Nanobody variants against ribosome-binding factor A

The target is bacterial ribosome-binding factor A: MNFEVIDAMARQRRVYKIAEQIRSTIATRLLRLSDPRINMITVTSVHLSGDLRLAKIYWTATDGKKRIDEIEDGLASATGVLKRAIGSELKMKFVPELRFYYDDTLDLQEETVKLLKKVGVLKE

The starting nanobody, numbered sequentially along its chain, is: DVQLQASGGGSVQAGGSLRLSCVASQNVFSEGTKGWYRQVPGSQRERVALIVGRIIDYAGSVEGRFTISRDNAKNSIYLQMNNLKPEDSAVYYCRAVLRGPYWGQGTQVTVSS

The two are predicted to dock like this:
């Protein structure tokens, strides 16, 4: 294993560690916000870019698809507070840009199950 | 900055069809929530059709009649509106959330009896 591979593995571990810290910080701070649009959402994952400039934050909520407009508006309003929490908690000088994405995993599974039942593939 | 241009509105008789288009000045329809909303004067803007990740969500009042689609190569989304009813009359707005939100300026749809 050469130095370039070892160094790349170390950078990847650092990015993963920071992403998890961002996830935890955001999840904790959202619980403390008084904004009813967003204080009950669940952060499912954070994907941080290798240059640490962009964090993609995936979220879900009960009936989240039906509330997507209000939740996205609430997250946009809270971005400043969330970035300040990340900067303070992680001691980062350059806090990444935050982009929020609805986690469609369960919705997609439900649509797939419905389709398979409709065409008779699933009977059990 | 990102601009969304909505077009394709007009006047049509009940039962008719229209196709709305929304073109973005940048690639903002490739990810995130995007779609169509409508507003009648004096009412709140309501959701019509959204692409949310890999799924599509329609308002119950338009399901089966309206179809949303996307063309990433043209930075565009579309709304095919079939079997139009007078209650579909509204200003229709497109929206993109990626790096935004961004809203189009709206296109008027008028359906006469």

All structures and binding outcomes here come from computation, not measurement.

What does E31R/R95A, in CDR1 and CDR3, do to the starting design?

Prediction: It greatly impairs binding, and no reliable pose emerges. Binder E31 forms a salt bridge with target K56 and a hydrogen bond to Y101, while binder R95 pairs with the target's acidic D69, E72 and D73. Both charge matches are removed together, so their shares cannot be separated.

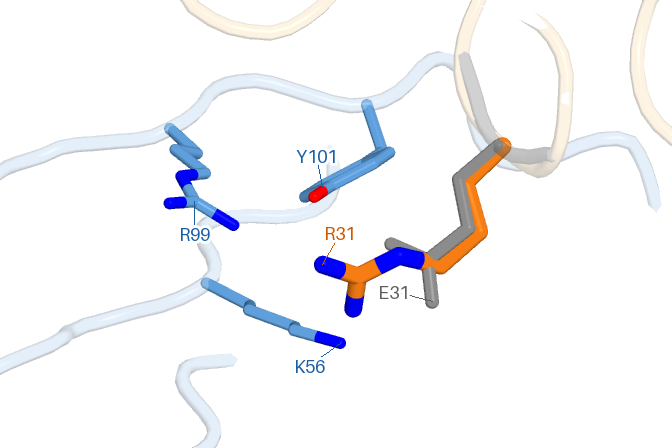
E31R laid onto the earlier pose, with the old side chain gray, the new one orange and target K56, R99 and Y101 blue. Throughout, dashed lines are the polar contacts of just the one model drawn; the text follows the consensus of the predictions, so the two can differ.

How does R54M, in CDR2, fare?

Prediction: The variant binds far worse and has no dependable pose. Binder R54 packs against target D104 and L108 and holds D104 through a salt bridge and a backbone hydrogen bond. Methionine is long too, but length alone seems insufficient here.

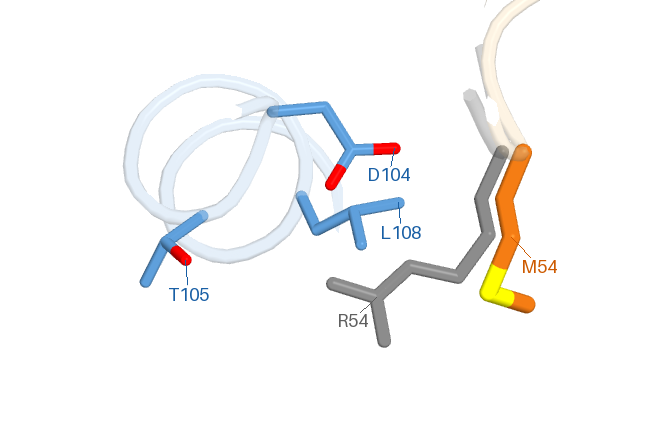
R54M with target D104, T105 and L108.

What about E31L?

Prediction: The effect is strongly negative, leaving the pose uncertain. Leucine can neither pair with target K56 nor hydrogen-bond to Y101 through its side chain, which suggests that the binder's carboxylate is an anchor.

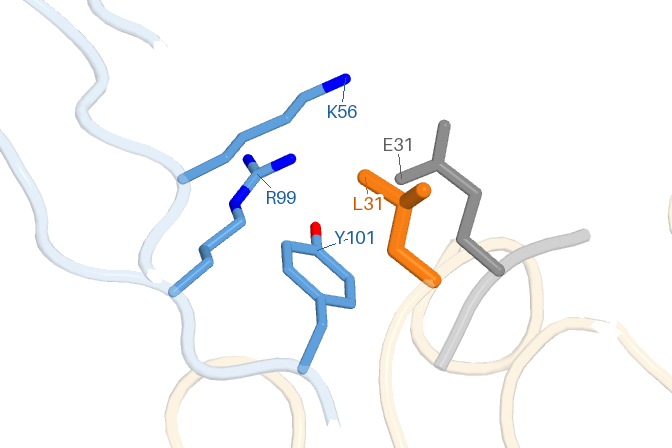
E31L with target K56, R99 and Y101.

What follows from G53K, in CDR2?

Prediction: Binding improves. The glycine only grazes target D104, and the lysine only grazes Y58 and D104. The gains lie elsewhere: binder T33 packs on target I68, binder R47 pairs with target D69, and binder R54 hydrogen-bonds to target T105. The benefit may be indirect, through how the loop sits. This variant becomes the template, the design on which further mutations are made.

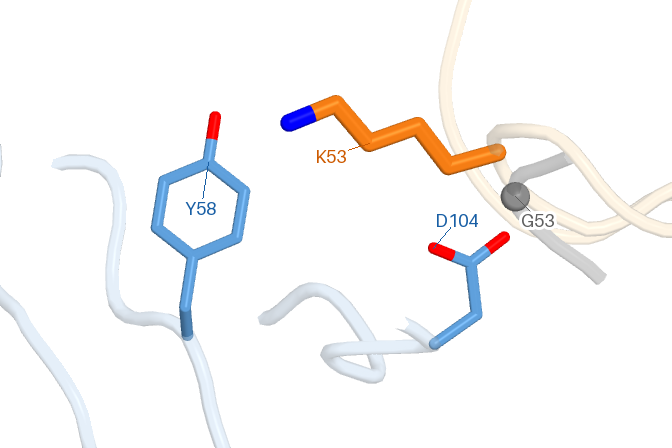
G53K with target Y58 and D104.

How does the template respond to R95Y?

Prediction: It binds much worse, with no trustworthy pose. Binder R95 rests on target D69 and forms salt bridges with E72 and D73. Tyrosine offers bulk and a hydroxyl, but probably cannot replace a positive charge against this acidic helix.

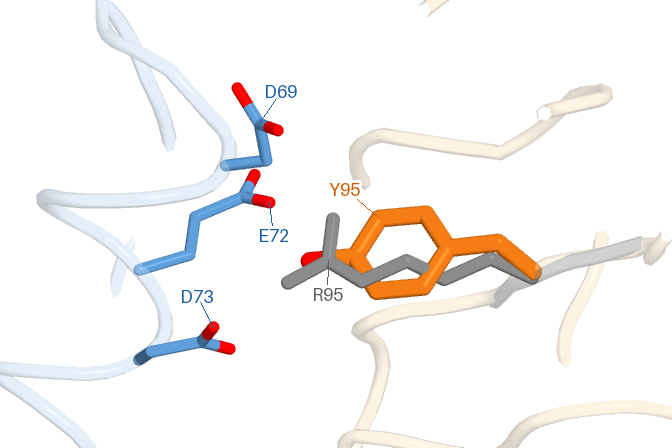
R95Y laid onto the earlier pose, with target D69, E72 and D73.

What is the effect of V52I/P101S, in CDR2 and CDR3?

Prediction: It is negative. Binder V52 packs on target Y102 and D104; isoleucine keeps Y102 but exchanges D104 for K65 and I68. Binder P101 brushes target D73 and A76, and serine brushes only D73. Binder K53 gains packing on target D104 and binder R99 pairs with target E97, so the contacts do not readily explain the decline.

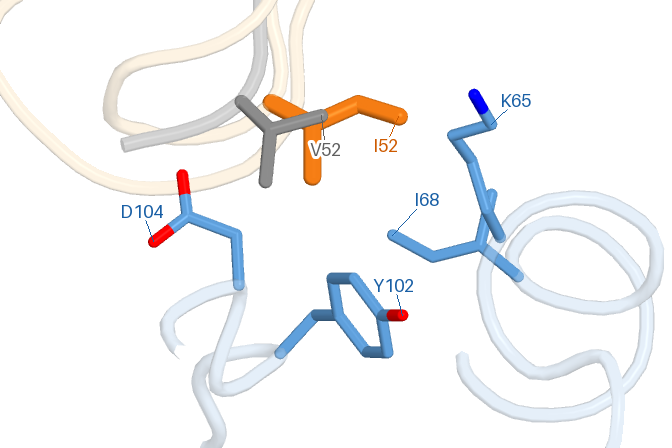
V52I with target K65, I68, Y102 and D104.

Does D57Y, in CDR2, change anything?

Prediction: Binding stays about the same, and the template is retained. Binder D57 packs on target K65 and forms a salt bridge with it, whereas tyrosine hardly reaches it. Binder R47 also loses its hydrogen bond to that lysine's backbone. The salt bridge appears dispensable.

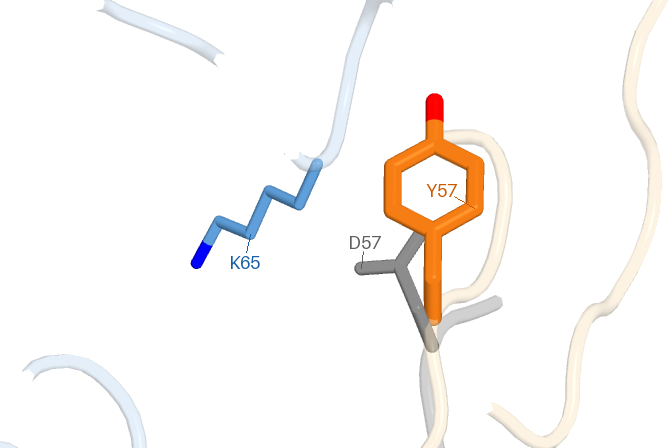
D57Y with target K65.

And E31R/D57Y?

Prediction: Binding is severely impaired, and no credible pose is found. Since D57Y alone is neutral, E31R is the likely cause. It would put a positive charge beside target K56, where the binder's glutamate supplies a negative one.

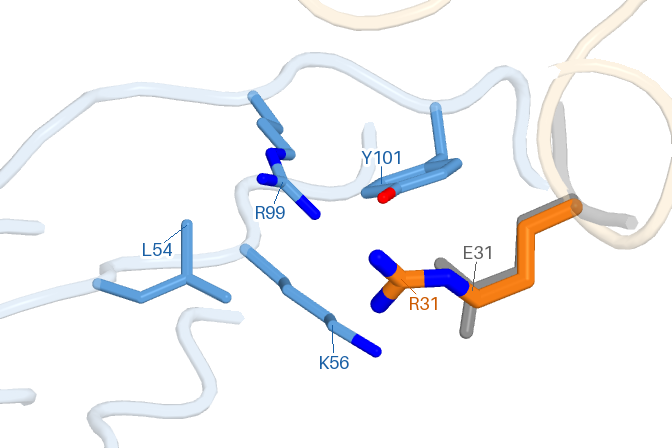
E31R laid onto the earlier pose, with target L54, K56, R99 and Y101.

What does R95N do?

Prediction: The effect is strongly negative, with the pose unresolved. Asparagine is polar but short and neutral, so it cannot reproduce the salt bridges to target E72 and D73. Hydrogen-bonding ability alone seems inadequate.

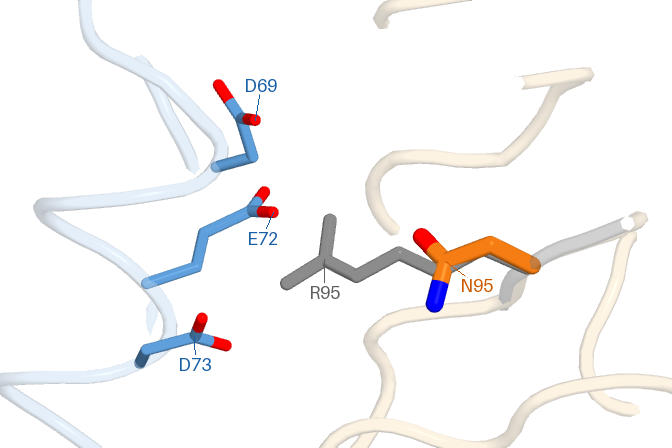
R95N laid onto the earlier pose, with target D69, E72 and D73.

What happens with R54S/I55R, both in CDR2?

Prediction: The variant binds far worse and cannot be placed reliably. In the template, binder R54 engages target D104, T105 and L108, while binder I55 packs across target D104, D107, L108 and E111. Shrinking one side chain and charging the other could each disturb this fit.

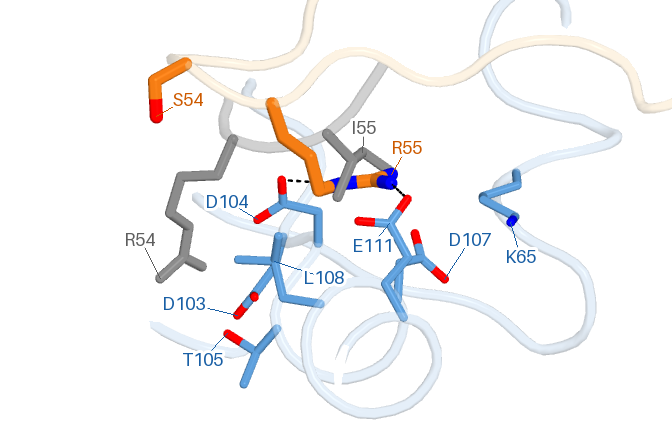
R54S/I55R with target K65, D104, T105, D107, L108 and E111.

How does D57Q/R95Y compare with the template?

Prediction: It greatly impairs binding and yields no firm pose. The mutations remove the binder's charge partners for target K65 and for E72 and D73. R95Y is as damaging by itself, so little can be learned about the glutamine.

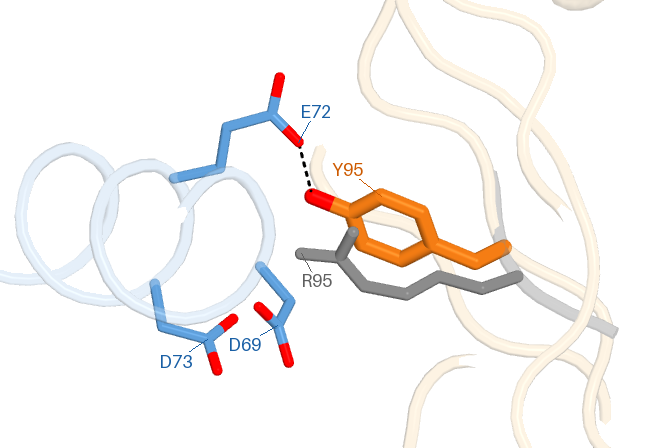
R95Y with target D69, E72 and D73.

What comes of L98Y, in CDR3?

Prediction: The variant binds better. Leucine only packs on target R99, a strand residue; tyrosine keeps that packing and adds a hydrogen bond, plausibly a better match for a long, polar side chain. Binder R99 gains a salt bridge with target E97, binder E31 moves its hydrogen bond from target Y101 to Y58, and binder R95 releases target D73. L98Y joins G53K in the template.

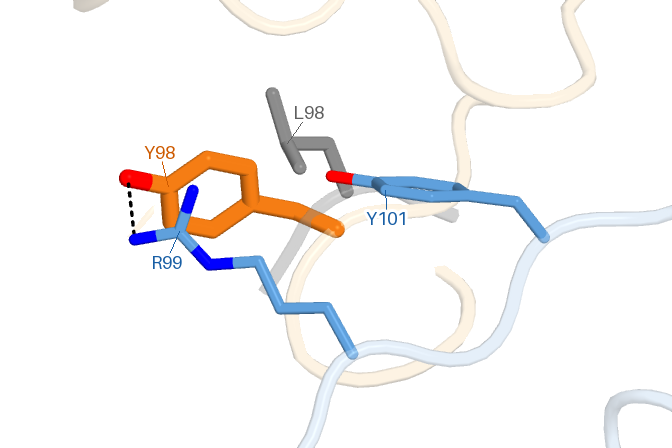
L98Y with target R99 and Y101.

What is the result of I55H/V97N, in CDR2 and CDR3?

Prediction: Binding is much worse. Histidine adds a hydrogen bond to target E111 but gives up isoleucine's packing on K65 and L108. Asparagine keeps valine's packing on target E72 and adds a hydrogen bond to it. Elsewhere, binder Y37 and K53 lose hydrogen bonds to target D69 and D104, respectively. The new polar contacts may not repay these losses, though neither mutation is tested alone.

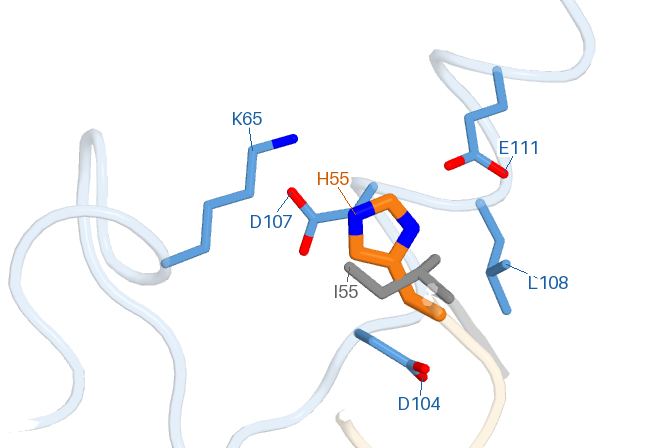
I55H with target K65, D104, D107, L108 and E111.

What about R54K?

Prediction: It sharply impairs binding, leaving no reliable pose. Lysine keeps the positive charge facing target D104, so charge alone is not enough. Arginine's broad, flat end may fit the surface around target D104 and L108 in a way that lysine and methionine do not.

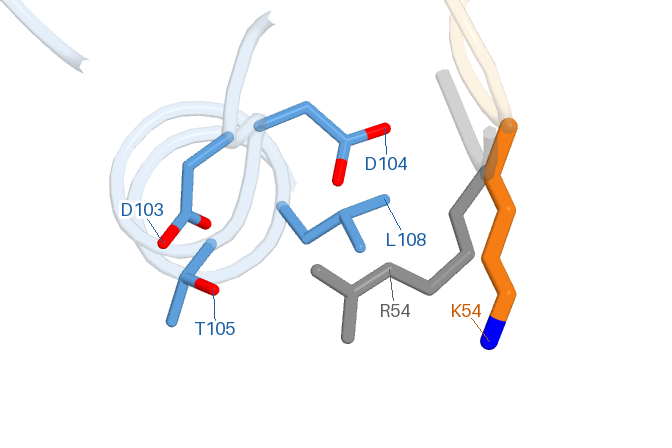
R54K with target D103, D104, T105 and L108.

How does I55Y/R99H, in CDR2 and CDR3, fare?

Prediction: The effect is roughly neutral, and the template stands. Tyrosine preserves all of isoleucine's packing, including target L108, and adds a hydrogen bond to K65. Histidine gives up the salt bridge with target E97 but also eases the like-charge encounter with target R99. Binder R54 loses some contact with target D104 and T105. Gains and losses may cancel.

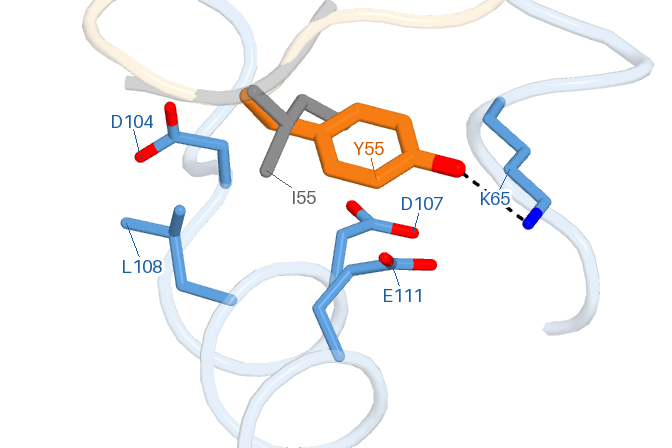
I55Y with target K65, D104, D107, L108 and E111.

What does L50V/R99P, in CDR2 and CDR3, do?

Prediction: The effect is strongly negative. Binder L50 lightly touches target I68, and valine makes no lasting contact. Proline loses arginine's hold on target E97 and only skims target R99, while binder K53 loses its backbone hydrogen bond to target D104. Proline might distort CDR3, or valine might loosen the support for CDR2; the pair cannot distinguish these.

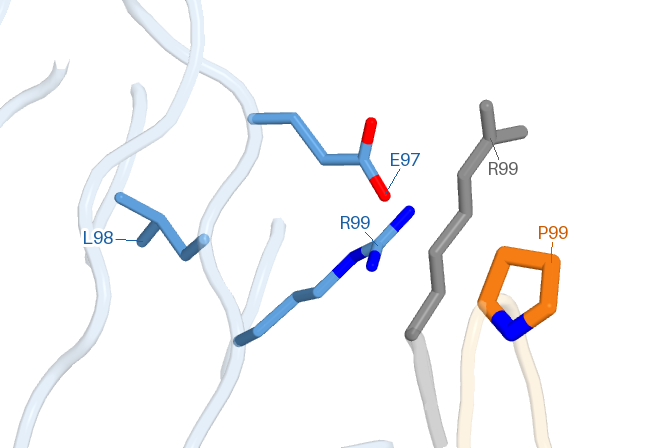
R99P with target E97, L98 and R99.

What follows from V52I/I55R?

Prediction: The variant binds far worse. Binder I52 adds target K65 to valine's contacts. Binder R55 forms salt bridges with target D104 and E111, but sits near the positive K65 and, of isoleucine's packing partners, keeps only L108. The backbone hydrogen bonds from binder residues 53, 54 and 55 to target D104 all disappear. The loop's seating may matter more than added salt bridges, although either mutation could be responsible.

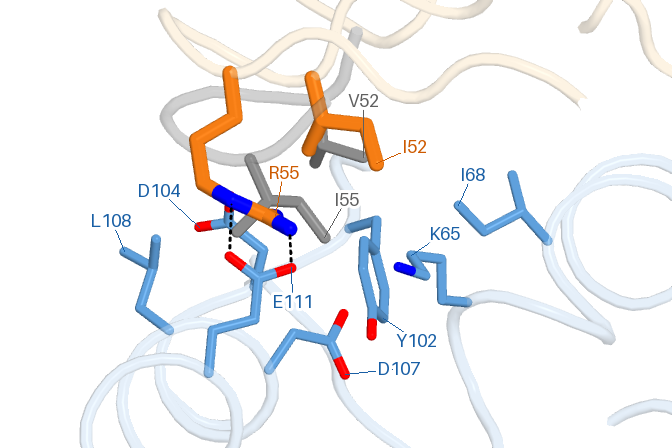
V52I/I55R with target K65, I68, Y102, D104, D107, L108 and E111.

What happens with R54Y/R99N?

Prediction: Binding improves. Binder Y54 loses the salt bridge with target D104 and the hydrogen bond to T105, but keeps the backbone bond to D104 and the packing on D104 and L108. Its flat ring may stand in for arginine's flat end. Binder N99 still packs on target E97, without the salt bridge or the repulsion from target R99, and binder R95 regains target D73. The credit cannot be divided, and both mutations enter the template.

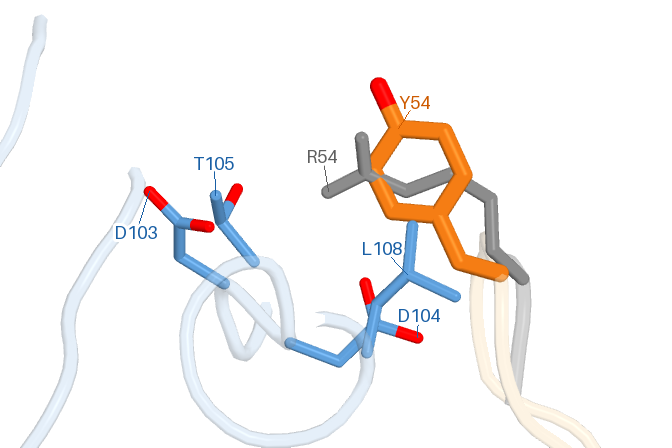
R54Y with target D103, D104, T105 and L108.

What is the effect of V52F/P101L?

Prediction: It greatly impairs binding. Phenylalanine adds target Y101 to valine's contacts with Y102 and D104, and leucine packs on target D73 and A76, which proline only brushes. However, binder E31 loses its packing on target K56 and hydrogen bond to Y58, and binder K53 trades its backbone bond to target D104 for a salt bridge. Extra bulk at either site may shift the binder.

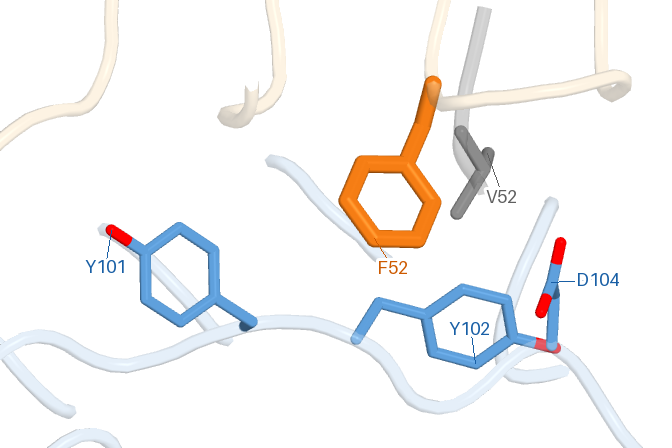
V52F with target Y101, Y102 and D104.

The best design overall carries G53K/R54Y/L98Y/R99N and is predicted to bind far better than the starting nanobody, with a confidently modelled interface.

Its sequence is: DVQLQASGGGSVQAGGSLRLSCVASQNVFSEGTKGWYRQVPGSQRERVALIVKYIIDYAGSVEGRFTISRDNAKNSIYLQMNNLKPEDSAVYYCRAVYNGPYWGQGTQVTVSS

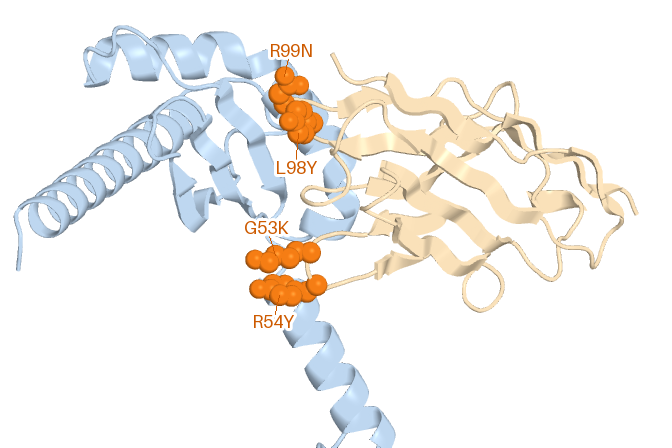
The final complex, with the target pale blue, the binder pale orange and side chains that differ from the start as orange spheres.

Against this target, the predictions favor two charged anchors: glutamate at binder 31, facing target K56, and arginine at binder 95, facing target D69, E72 and D73. Every variant replacing either is predicted to bind far worse. The salt bridge from binder D57 to target K65 appears optional.

They also favor a CDR2 whose backbone at positions 53 to 55 hydrogen-bonds to target D104. Lysine is preferred to glycine at binder 53. Binder 54 seems to need a large, flat group such as tyrosine or arginine, and binder 55 a side chain that packs broadly from target K65 to L108 and E111, such as isoleucine or perhaps tyrosine. In CDR3, they favor tyrosine at binder 98 against target R99, and accept a neutral asparagine beside it.

They weigh against methionine or lysine at binder 54. From paired mutations only, they also caution against serine at 54, anything larger than valine at 52, arginine or histidine at 55, and proline at 99. Added contacts are not favored when they come at the cost of the backbone bonds to target D104.